The starting design was a 63-residue minibinder that laid its first helix and two of its strands against a largely helical face of TsaB, a subunit of the tRNA threonylcarbamoyltransferase complex from Chitinophagaceae. All structures and binding outcomes here were computed, and none was tested by experiment.

Target sequence: MSYILNIHIATETAIINIIKDGKILGTFTNNDTKQHASFLHTAIRELLQTHEVDIKKLSAVGVSAGPGSYTGIRVGLSTAKGLCYALHIPLITFNSLELMALSAIVAIGDAEALYCPMIDARRMEVYAALYDYKLLEIAPPSAMVVDENSFADILHSKKIYFTGSGIDKFKTITKNINSVFINCRISSESLCSVSWKKYYKKEFENIPYAQPLYIKDFYTILKR

Starting binder: MIKIEGLTKEEAEKFAIQMGKDLAESYPNFRQEESESKDEDGEYFYLSYESDEEDFDYEFKLD

Folding the sequences together gives this model.
Amino acid sequence: MSYILNIHIATETAIINIIKDGKILGTFTNNDTKQHASFLHTAIRELLQTHEVDIKKLSAVGVSAGPGSYTGIRVGLSTAKGLCYALHIPLITFNSLELMALSAIVAIGDAEALYCPMIDARRMEVYAALYDYKLLEIAPPSAMVVDENSFADILHSKKIYFTGSGIDKFKTITKNINSVFINCRISSESLCSVSWKKYYKKEFENIPYAQPLYIKDFYTILKR
Amino acid sequence: MIKIEGLTKEEAEKFAIQMGKDLAESYPNFRQEESESKDEDGEYFYLSYESDEEDFDYEFKLD
């Protein structure tokens, strides 16, 4: 019997679920970004109570480490680390872009296409990654400024499904017929699938070193 | 205020230790405050963190 509490409050759709042996037991979802903090305040206790799950029976806690809302990521990650330490259970982290890609793959089902989740970043940038139908990372998470030449070599021969809050910056400048823009929200099922896979593969984080995903962590000299 | 139920006081204190370590690395001037109370519904442990950038508040209804 494996109970996993999963917390995703990093993007516009917030999801907290509990899974039992790889199956969703219960889900709380919130799509109102003004209420994410309020949502978290009661969601954990209510979800466990509704499904009669003793918190001490949790086998792991999963949490999105980003990219996305910095406040949501920090609150979620700190809560998950605290629970894991208190209960002596493993911590699992999720990449928001990977969850978005999996949700799009399941919704669309085009095995010949690539999937490009985009999260709006400040200024002229997006956070983006590129995945194939099997969720293999074709291009790793990066911060980028999109222009008319973005993905041009790949778009020459392959369809790409673009999704997420960042697509508006790219949607109006590309004219390639292989660029397909979709509205796809992260699903509780995708959170369950990634969480369970990491759990049975024992892909756990070291609690002292788990931190928000920094896409552009290329200047770390100040650590001295 | 994030509400958590079912931990013992020792487990809630371990939660507080982990949070303090994590926040000390991220926020140089954070403050941590702890308090306890008891009412007709049970015993409670309260944990409050305050920094220049973030505030975190937890209510633990103890087992």

The binder's first strand ran past the target's His41, Arg45 and Gln49. Its helix covered the target's Ser78 to Ala86, and its fourth strand reached Arg74, Val75 and Thr79. Each step below was compared with the parent sequence, the best design up to that point.

## Step 1: Position 58

The first substitution put arginine in place of the binder's Tyr58, which rested against the target's Thr79 and hydrogen-bonded to it. The variant was predicted to bind much more weakly and could not be placed reliably on the target. A flexible, charged chain was probably a poor replacement for a ring offering both a flat surface and a hydroxyl.

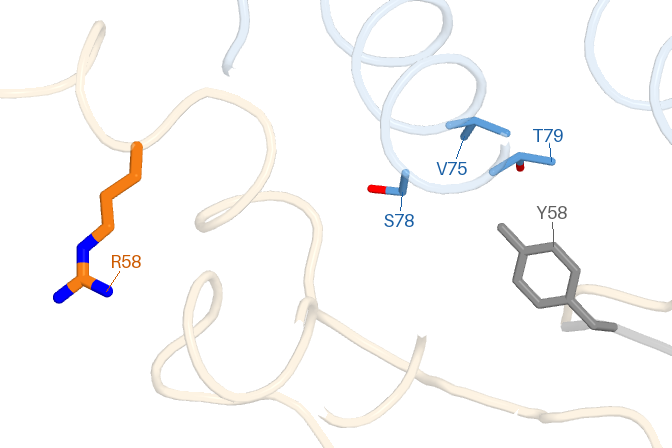
Arginine (orange) in place of Tyr58 (gray), with the variant laid onto the parent's pose near the target's Val75, Ser78 and Thr79 (blue). Each close-up shows one of several predicted models, with close polar atoms joined by dashes; the description keeps to bonds found in a majority of the models.

## Step 2: Position 5

Isoleucine went in place of Glu5, which lay along the target's Arg45 and hydrogen-bonded to its Gln49. Predicted binding became far weaker. Ile5 still touched Arg45 but lost the hydrogen bond, suggesting that nonpolar contact alone was not enough here.

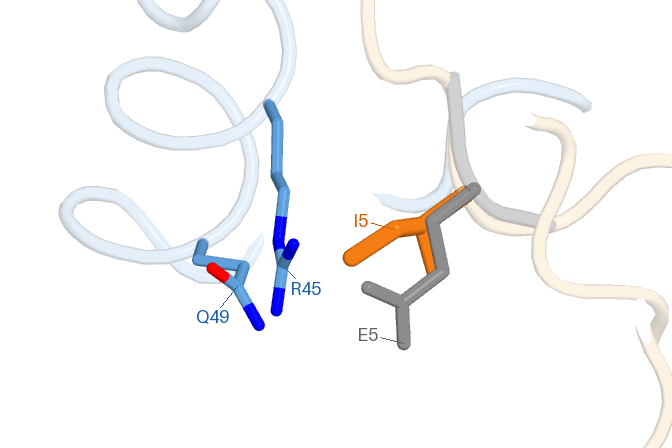
Isoleucine in place of Glu5, with the target's Arg45 and Gln49.

## Step 3: Positions 7 and 22

This step combined methionine in place of Leu7 with glutamate in place of Asp22. Leu7 touched the target's Ile55 and Leu87, while Asp22 formed salt bridges with its Arg74 and Lys81 and a hydrogen bond with Ser78.

The pair was predicted to bind much more weakly. Met7 kept both partners, but Glu22 kept only Lys81. The longer acid may have fitted the polar network badly, although neither substitution was tried alone.

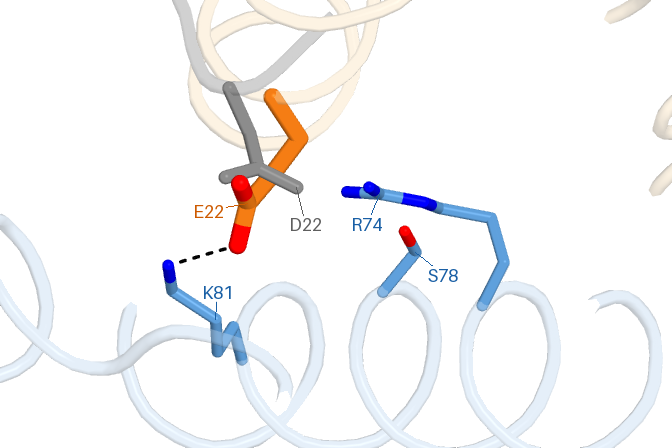
Glutamate in place of Asp22, with the target's Arg74, Ser78 and Lys81.

## Step 4: Position 2

Leucine was tried in place of Ile2, which nestled against the target's Leu40 and His41. The prediction was for far weaker binding. Leu2 lost Leu40, and the binder's Met1 and Lys3 lost their backbone hydrogen bonds to His41. Isoleucine branches close to the backbone and suits strands, so it may have held this segment in position.

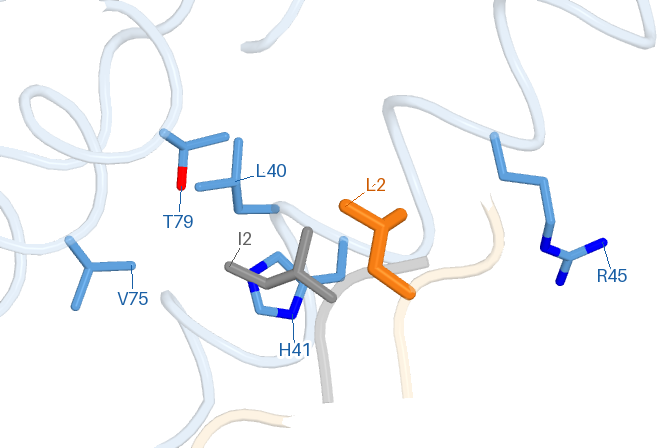
Leucine in place of Ile2, with the target's Leu40, His41, Arg45, Val75 and Thr79.

## Step 5: Position 5

Arginine went in place of Glu5, the neighbor of the target's Arg45 and Gln49. This variant was predicted to bind much more weakly. Arg5 only grazed the target's Gln49 and Ile55, the binder's Lys3 lost its hold on His41 and Arg45, and Asp22 lost its bridge to Arg74. Repulsion from the positively charged Arg45 was a likely cause.

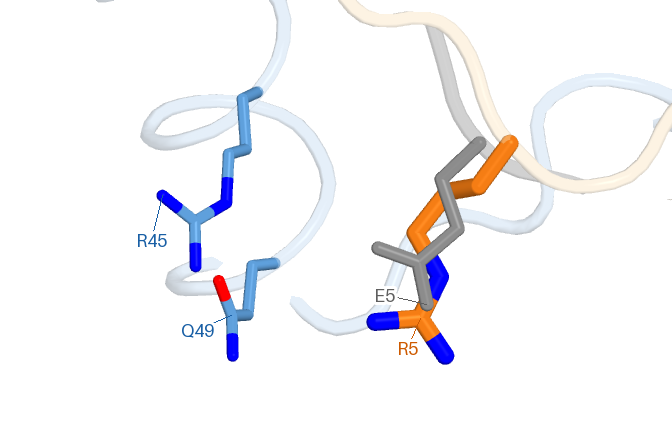
Arginine in place of Glu5, with the target's Arg45 and Gln49.

## Step 6: Position 13

Lysine was put in place of Glu13, a helix residue with no lasting contact with the target. The design was predicted to bind far more tightly and became the parent sequence. Lys13 made no steady contact either, so the contacts did not explain the gain. Reversing the charge may have steadied the binder's own acid-rich fold.

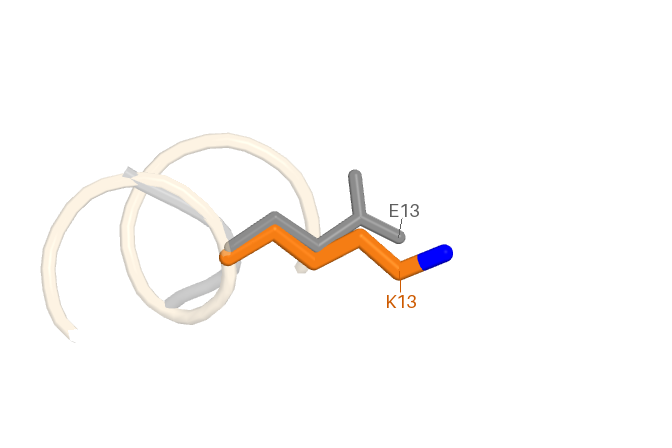
Lysine in place of Glu13, with no target residue close enough to be drawn.

## Step 7: Position 15

Next came tryptophan in place of Phe15, whose ring sat against the target's Thr79, Gly82 and Leu83. Predicted binding was much weaker, and no trustworthy arrangement of the complex emerged. Glycine leaves a shallow hollow on a helix, and this one probably had room for a phenyl ring but little more.

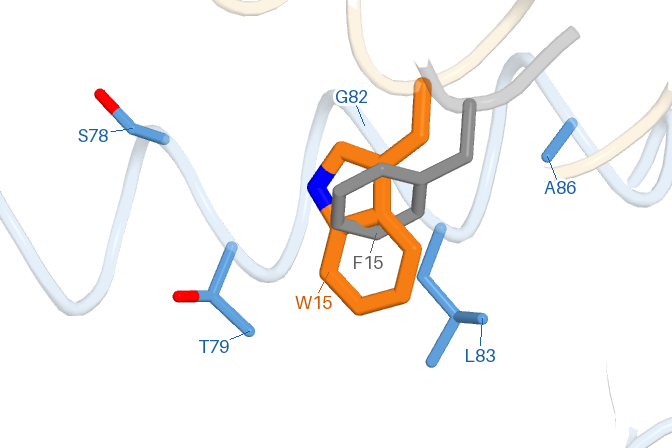
Tryptophan in place of Phe15, with the target's Ser78, Thr79, Gly82, Leu83 and Ala86.

## Step 8: Position 14

Asparagine went in place of Lys14, which lay across the target's Tyr85 and Ala86 and hydrogen-bonded to His88. The variant was predicted to bind more weakly. Asn14 retained only Tyr85. A short polar side chain, less suited to helices, may have covered this nonpolar patch less well.

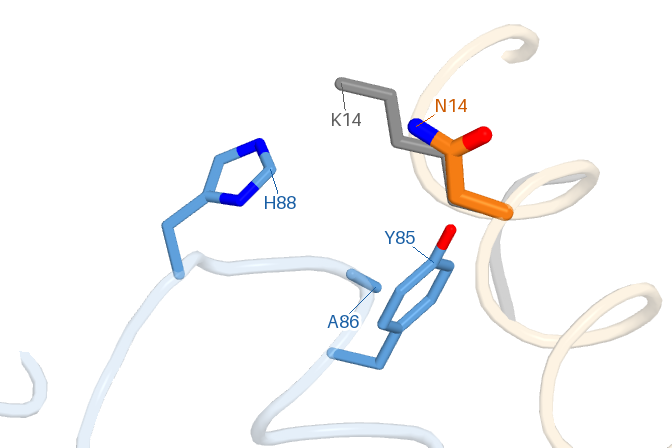
Asparagine in place of Lys14, with the target's Tyr85, Ala86 and His88.

## Step 9: Positions 5 and 18

This step paired aspartate in place of Glu5 with methionine in place of Gln18. Glu5 met the target's Arg45 and Gln49, and Gln18 touched its Lys81, Gly82, Tyr85 and Ile207.

Together they were predicted to bind more tightly, and both joined Lys13 in the parent sequence. Asp5 kept the earlier contacts and added a salt bridge to Arg45. The binder's Glu59 also bridged to Arg45, its Lys3 no longer held a like charge near that arginine, and its Tyr27 reached the target's Arg74. Met18 met the same largely nonpolar surroundings with a more hydrophobic side chain. Either substitution, or both, could have supplied the gain.

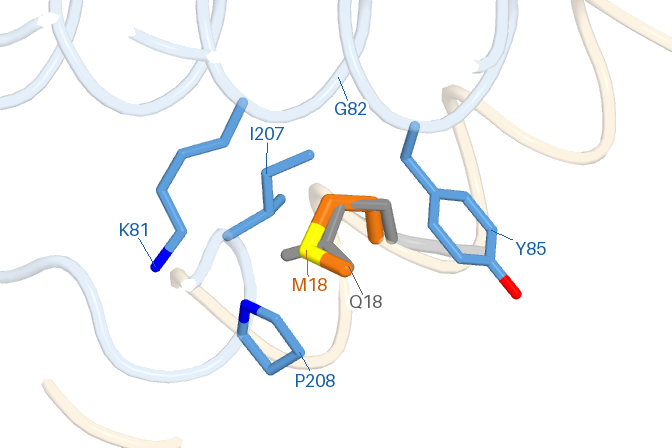
Methionine in place of Gln18, with the target's Lys81, Gly82, Tyr85, Ile207 and Pro208.

## Step 10: Position 15

Tyrosine was tried in place of Phe15, the ring over the target's Thr79, Gly82 and Leu83. Far weaker binding was predicted. Tyr15 lost Thr79, and the binder's first strand lost contacts with the target's Leu40, His41 and Leu83. As with tryptophan, the pocket seemed intolerant of extra bulk, even a single hydroxyl.

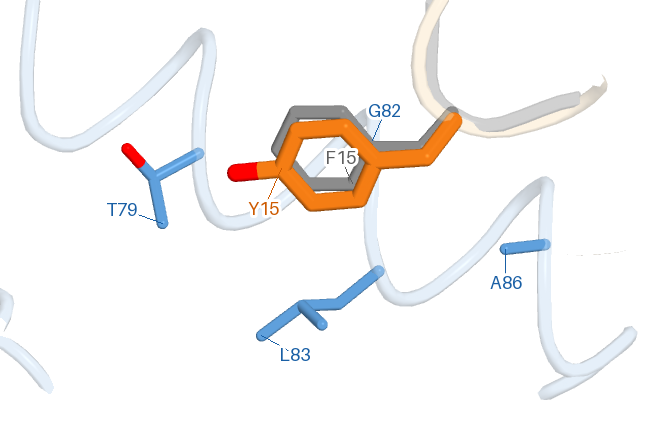
Tyrosine in place of Phe15, with the target's Thr79, Gly82, Leu83 and Ala86.

## Step 11: Positions 14 and 59

Alanine went in place of Lys14, now touching only the target's Tyr85 and Ala86, and glutamine in place of Glu59, which bridged to its Arg45.

Predicted binding was about the same, and the parent sequence stayed. Ala14 kept both contacts, and Gln59 hydrogen-bonded to Arg45. Unlike asparagine, the helix-friendly alanine still reached Ala86, hinting that covering this patch mattered more than carrying a charge.

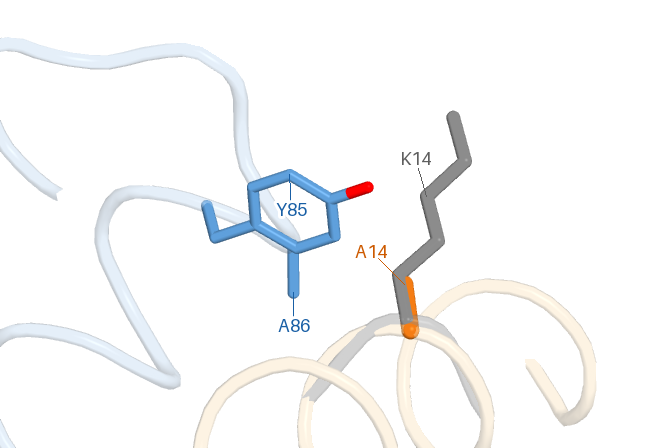
Alanine in place of Lys14, with the target's Tyr85 and Ala86.

## Step 12: Positions 4 and 5

Phenylalanine in place of Ile4 came with serine in place of Asp5. Ile4 touched the target's Leu83, and Asp5 held its Arg45 and Gln49.

The combination was predicted to bind much more weakly. Phe4 additionally reached the target's Ile44 and Ile55, but Ser5 merely brushed Ile55, and the binder's Ile2 and Lys3 lost contacts with Leu40, His41 and Arg45. The larger ring, the missing acid or both may have unseated the strand.

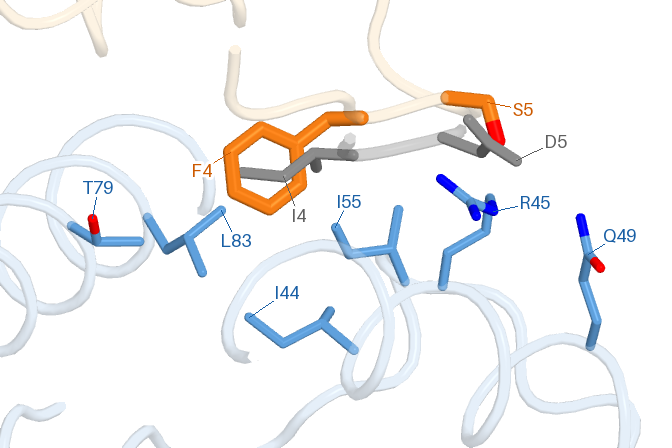
Phenylalanine in place of Ile4 and serine in place of Asp5, with the target's Ile44, Arg45, Gln49, Ile55, Thr79 and Leu83.

## Step 13: Position 11

Glutamine was put in place of Glu11, which touched the target's Ala86 and formed a salt bridge with its Lys56. Predicted binding hardly changed, and the substitution was not kept. Gln11 retained Ala86 without the bridge. That ion pair apparently added little, perhaps because the binder's Asp63 also paired with Lys56.

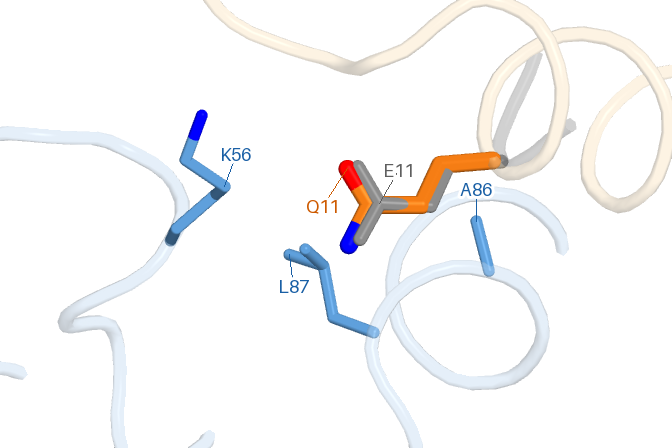
Glutamine in place of Glu11, with the target's Lys56, Ala86 and Leu87.

## Step 14: Positions 11 and 60

Glutamine in place of Glu11, the partner of the target's Lys56 and Ala86, was now joined by leucine in place of Phe60, which had no steady target contact.

The variant was predicted to bind about as tightly as the parent sequence, which was retained. Gln11 again touched only Ala86, and Leu60 stayed clear of the target. The binder's Gly6 gained a backbone hydrogen bond to Lys56, while Phe15 lost Thr79, changes that may have been minor or have offset each other.

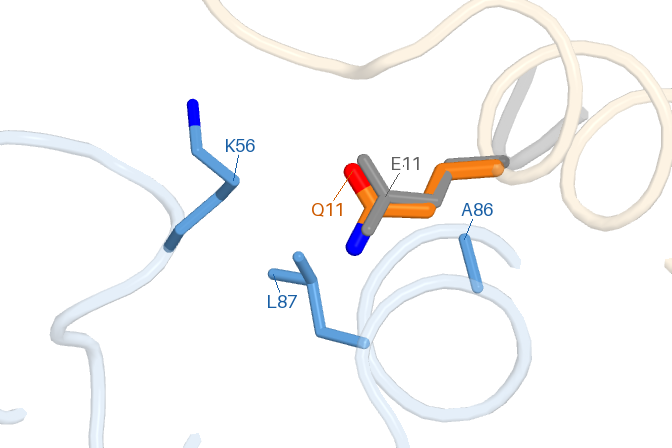
Glutamine in place of Glu11 in the double variant, with the target's Lys56, Ala86 and Leu87.

## Step 15: Positions 5 and 14

Leucine went in place of Asp5, which bonded to the target's Arg45 and Gln49, and glutamate in place of Lys14, which lay on its Tyr85 and Ala86.

Binding was predicted to be far weaker. Both new residues touched the same neighbors, but Leu5 made no polar bonds. The binder's Glu59 also lost its bridge to Arg45, and Lys3 again brought a positive charge near that arginine. This echoed the result with isoleucine at position 5, though Glu14 may have contributed.

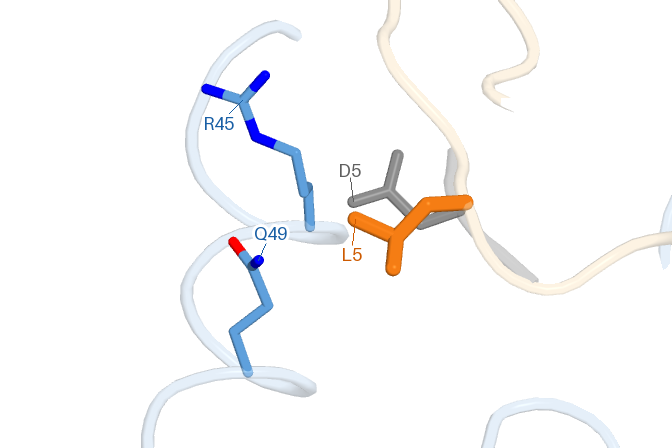
Leucine in place of Asp5, with the target's Arg45 and Gln49.

## Step 16: Positions 26 and 56

Glutamine in place of Ser26 was combined with glutamate in place of Phe56. Ser26 hydrogen-bonded to the target's Arg74, and Phe56 leaned against its Arg74 and Val75.

The pair was predicted to bind much more weakly, and its position on the target was uncertain. Trading an aromatic ring for a charge beside Val75 could have been costly, as could crowding Arg74 with glutamine; the two effects could not be separated.

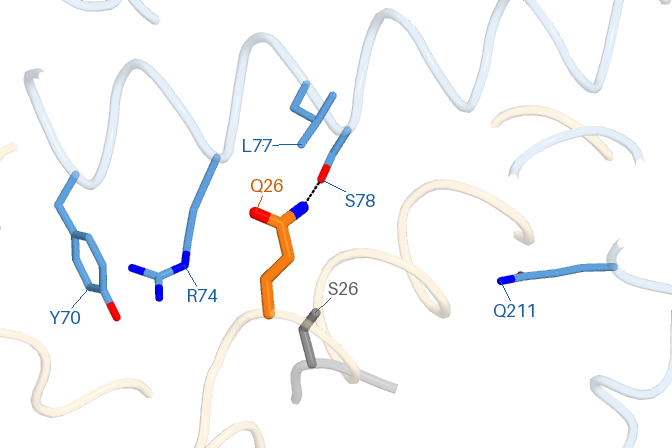
Glutamine in place of Ser26, with the target's Tyr70, Arg74, Leu77, Ser78 and Gln211.

## What this target wants

The best design came from step 9 and carried Asp5, Lys13 and Met18. It was predicted to bind far more tightly than the start, with a confidently modelled interface.

Final binder: MIKIDGLTKEEAKKFAIMMGKDLAESYPNFRQEESESKDEDGEYFYLSYESDEEDFDYEFKLD

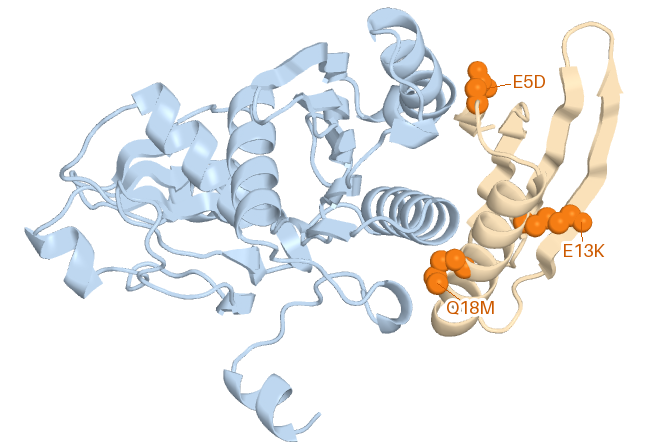
The final complex, with the target in pale blue, the binder in pale orange and the side chains that differ from the start as orange spheres.

The predictions favored closely fitted side chains on the target's helices: the binder's Phe15 over Gly82 and Leu83, Tyr58 at Thr79, and Ile2 beside Leu40 and His41. They also favored an acid at position 5, facing the target's Arg45 and Gln49, and lysine at position 13, away from the interface. Evidence from paired substitutions, which is less certain, supported Met18 near the target's Tyr85 and keeping Asp22, Ser26 and Phe56 around its Arg74.

Binder positions 11, 59 and 60 appeared more forgiving, and position 14 accepted alanine in one pairing. The predictions argued against larger rings at 15, arginine at 58, leucine at 2, asparagine at 14, and hydrophobic or positive residues at 5. Variants that lost the first strand's backbone bonding to the target's His41 were consistently predicted to bind much more weakly.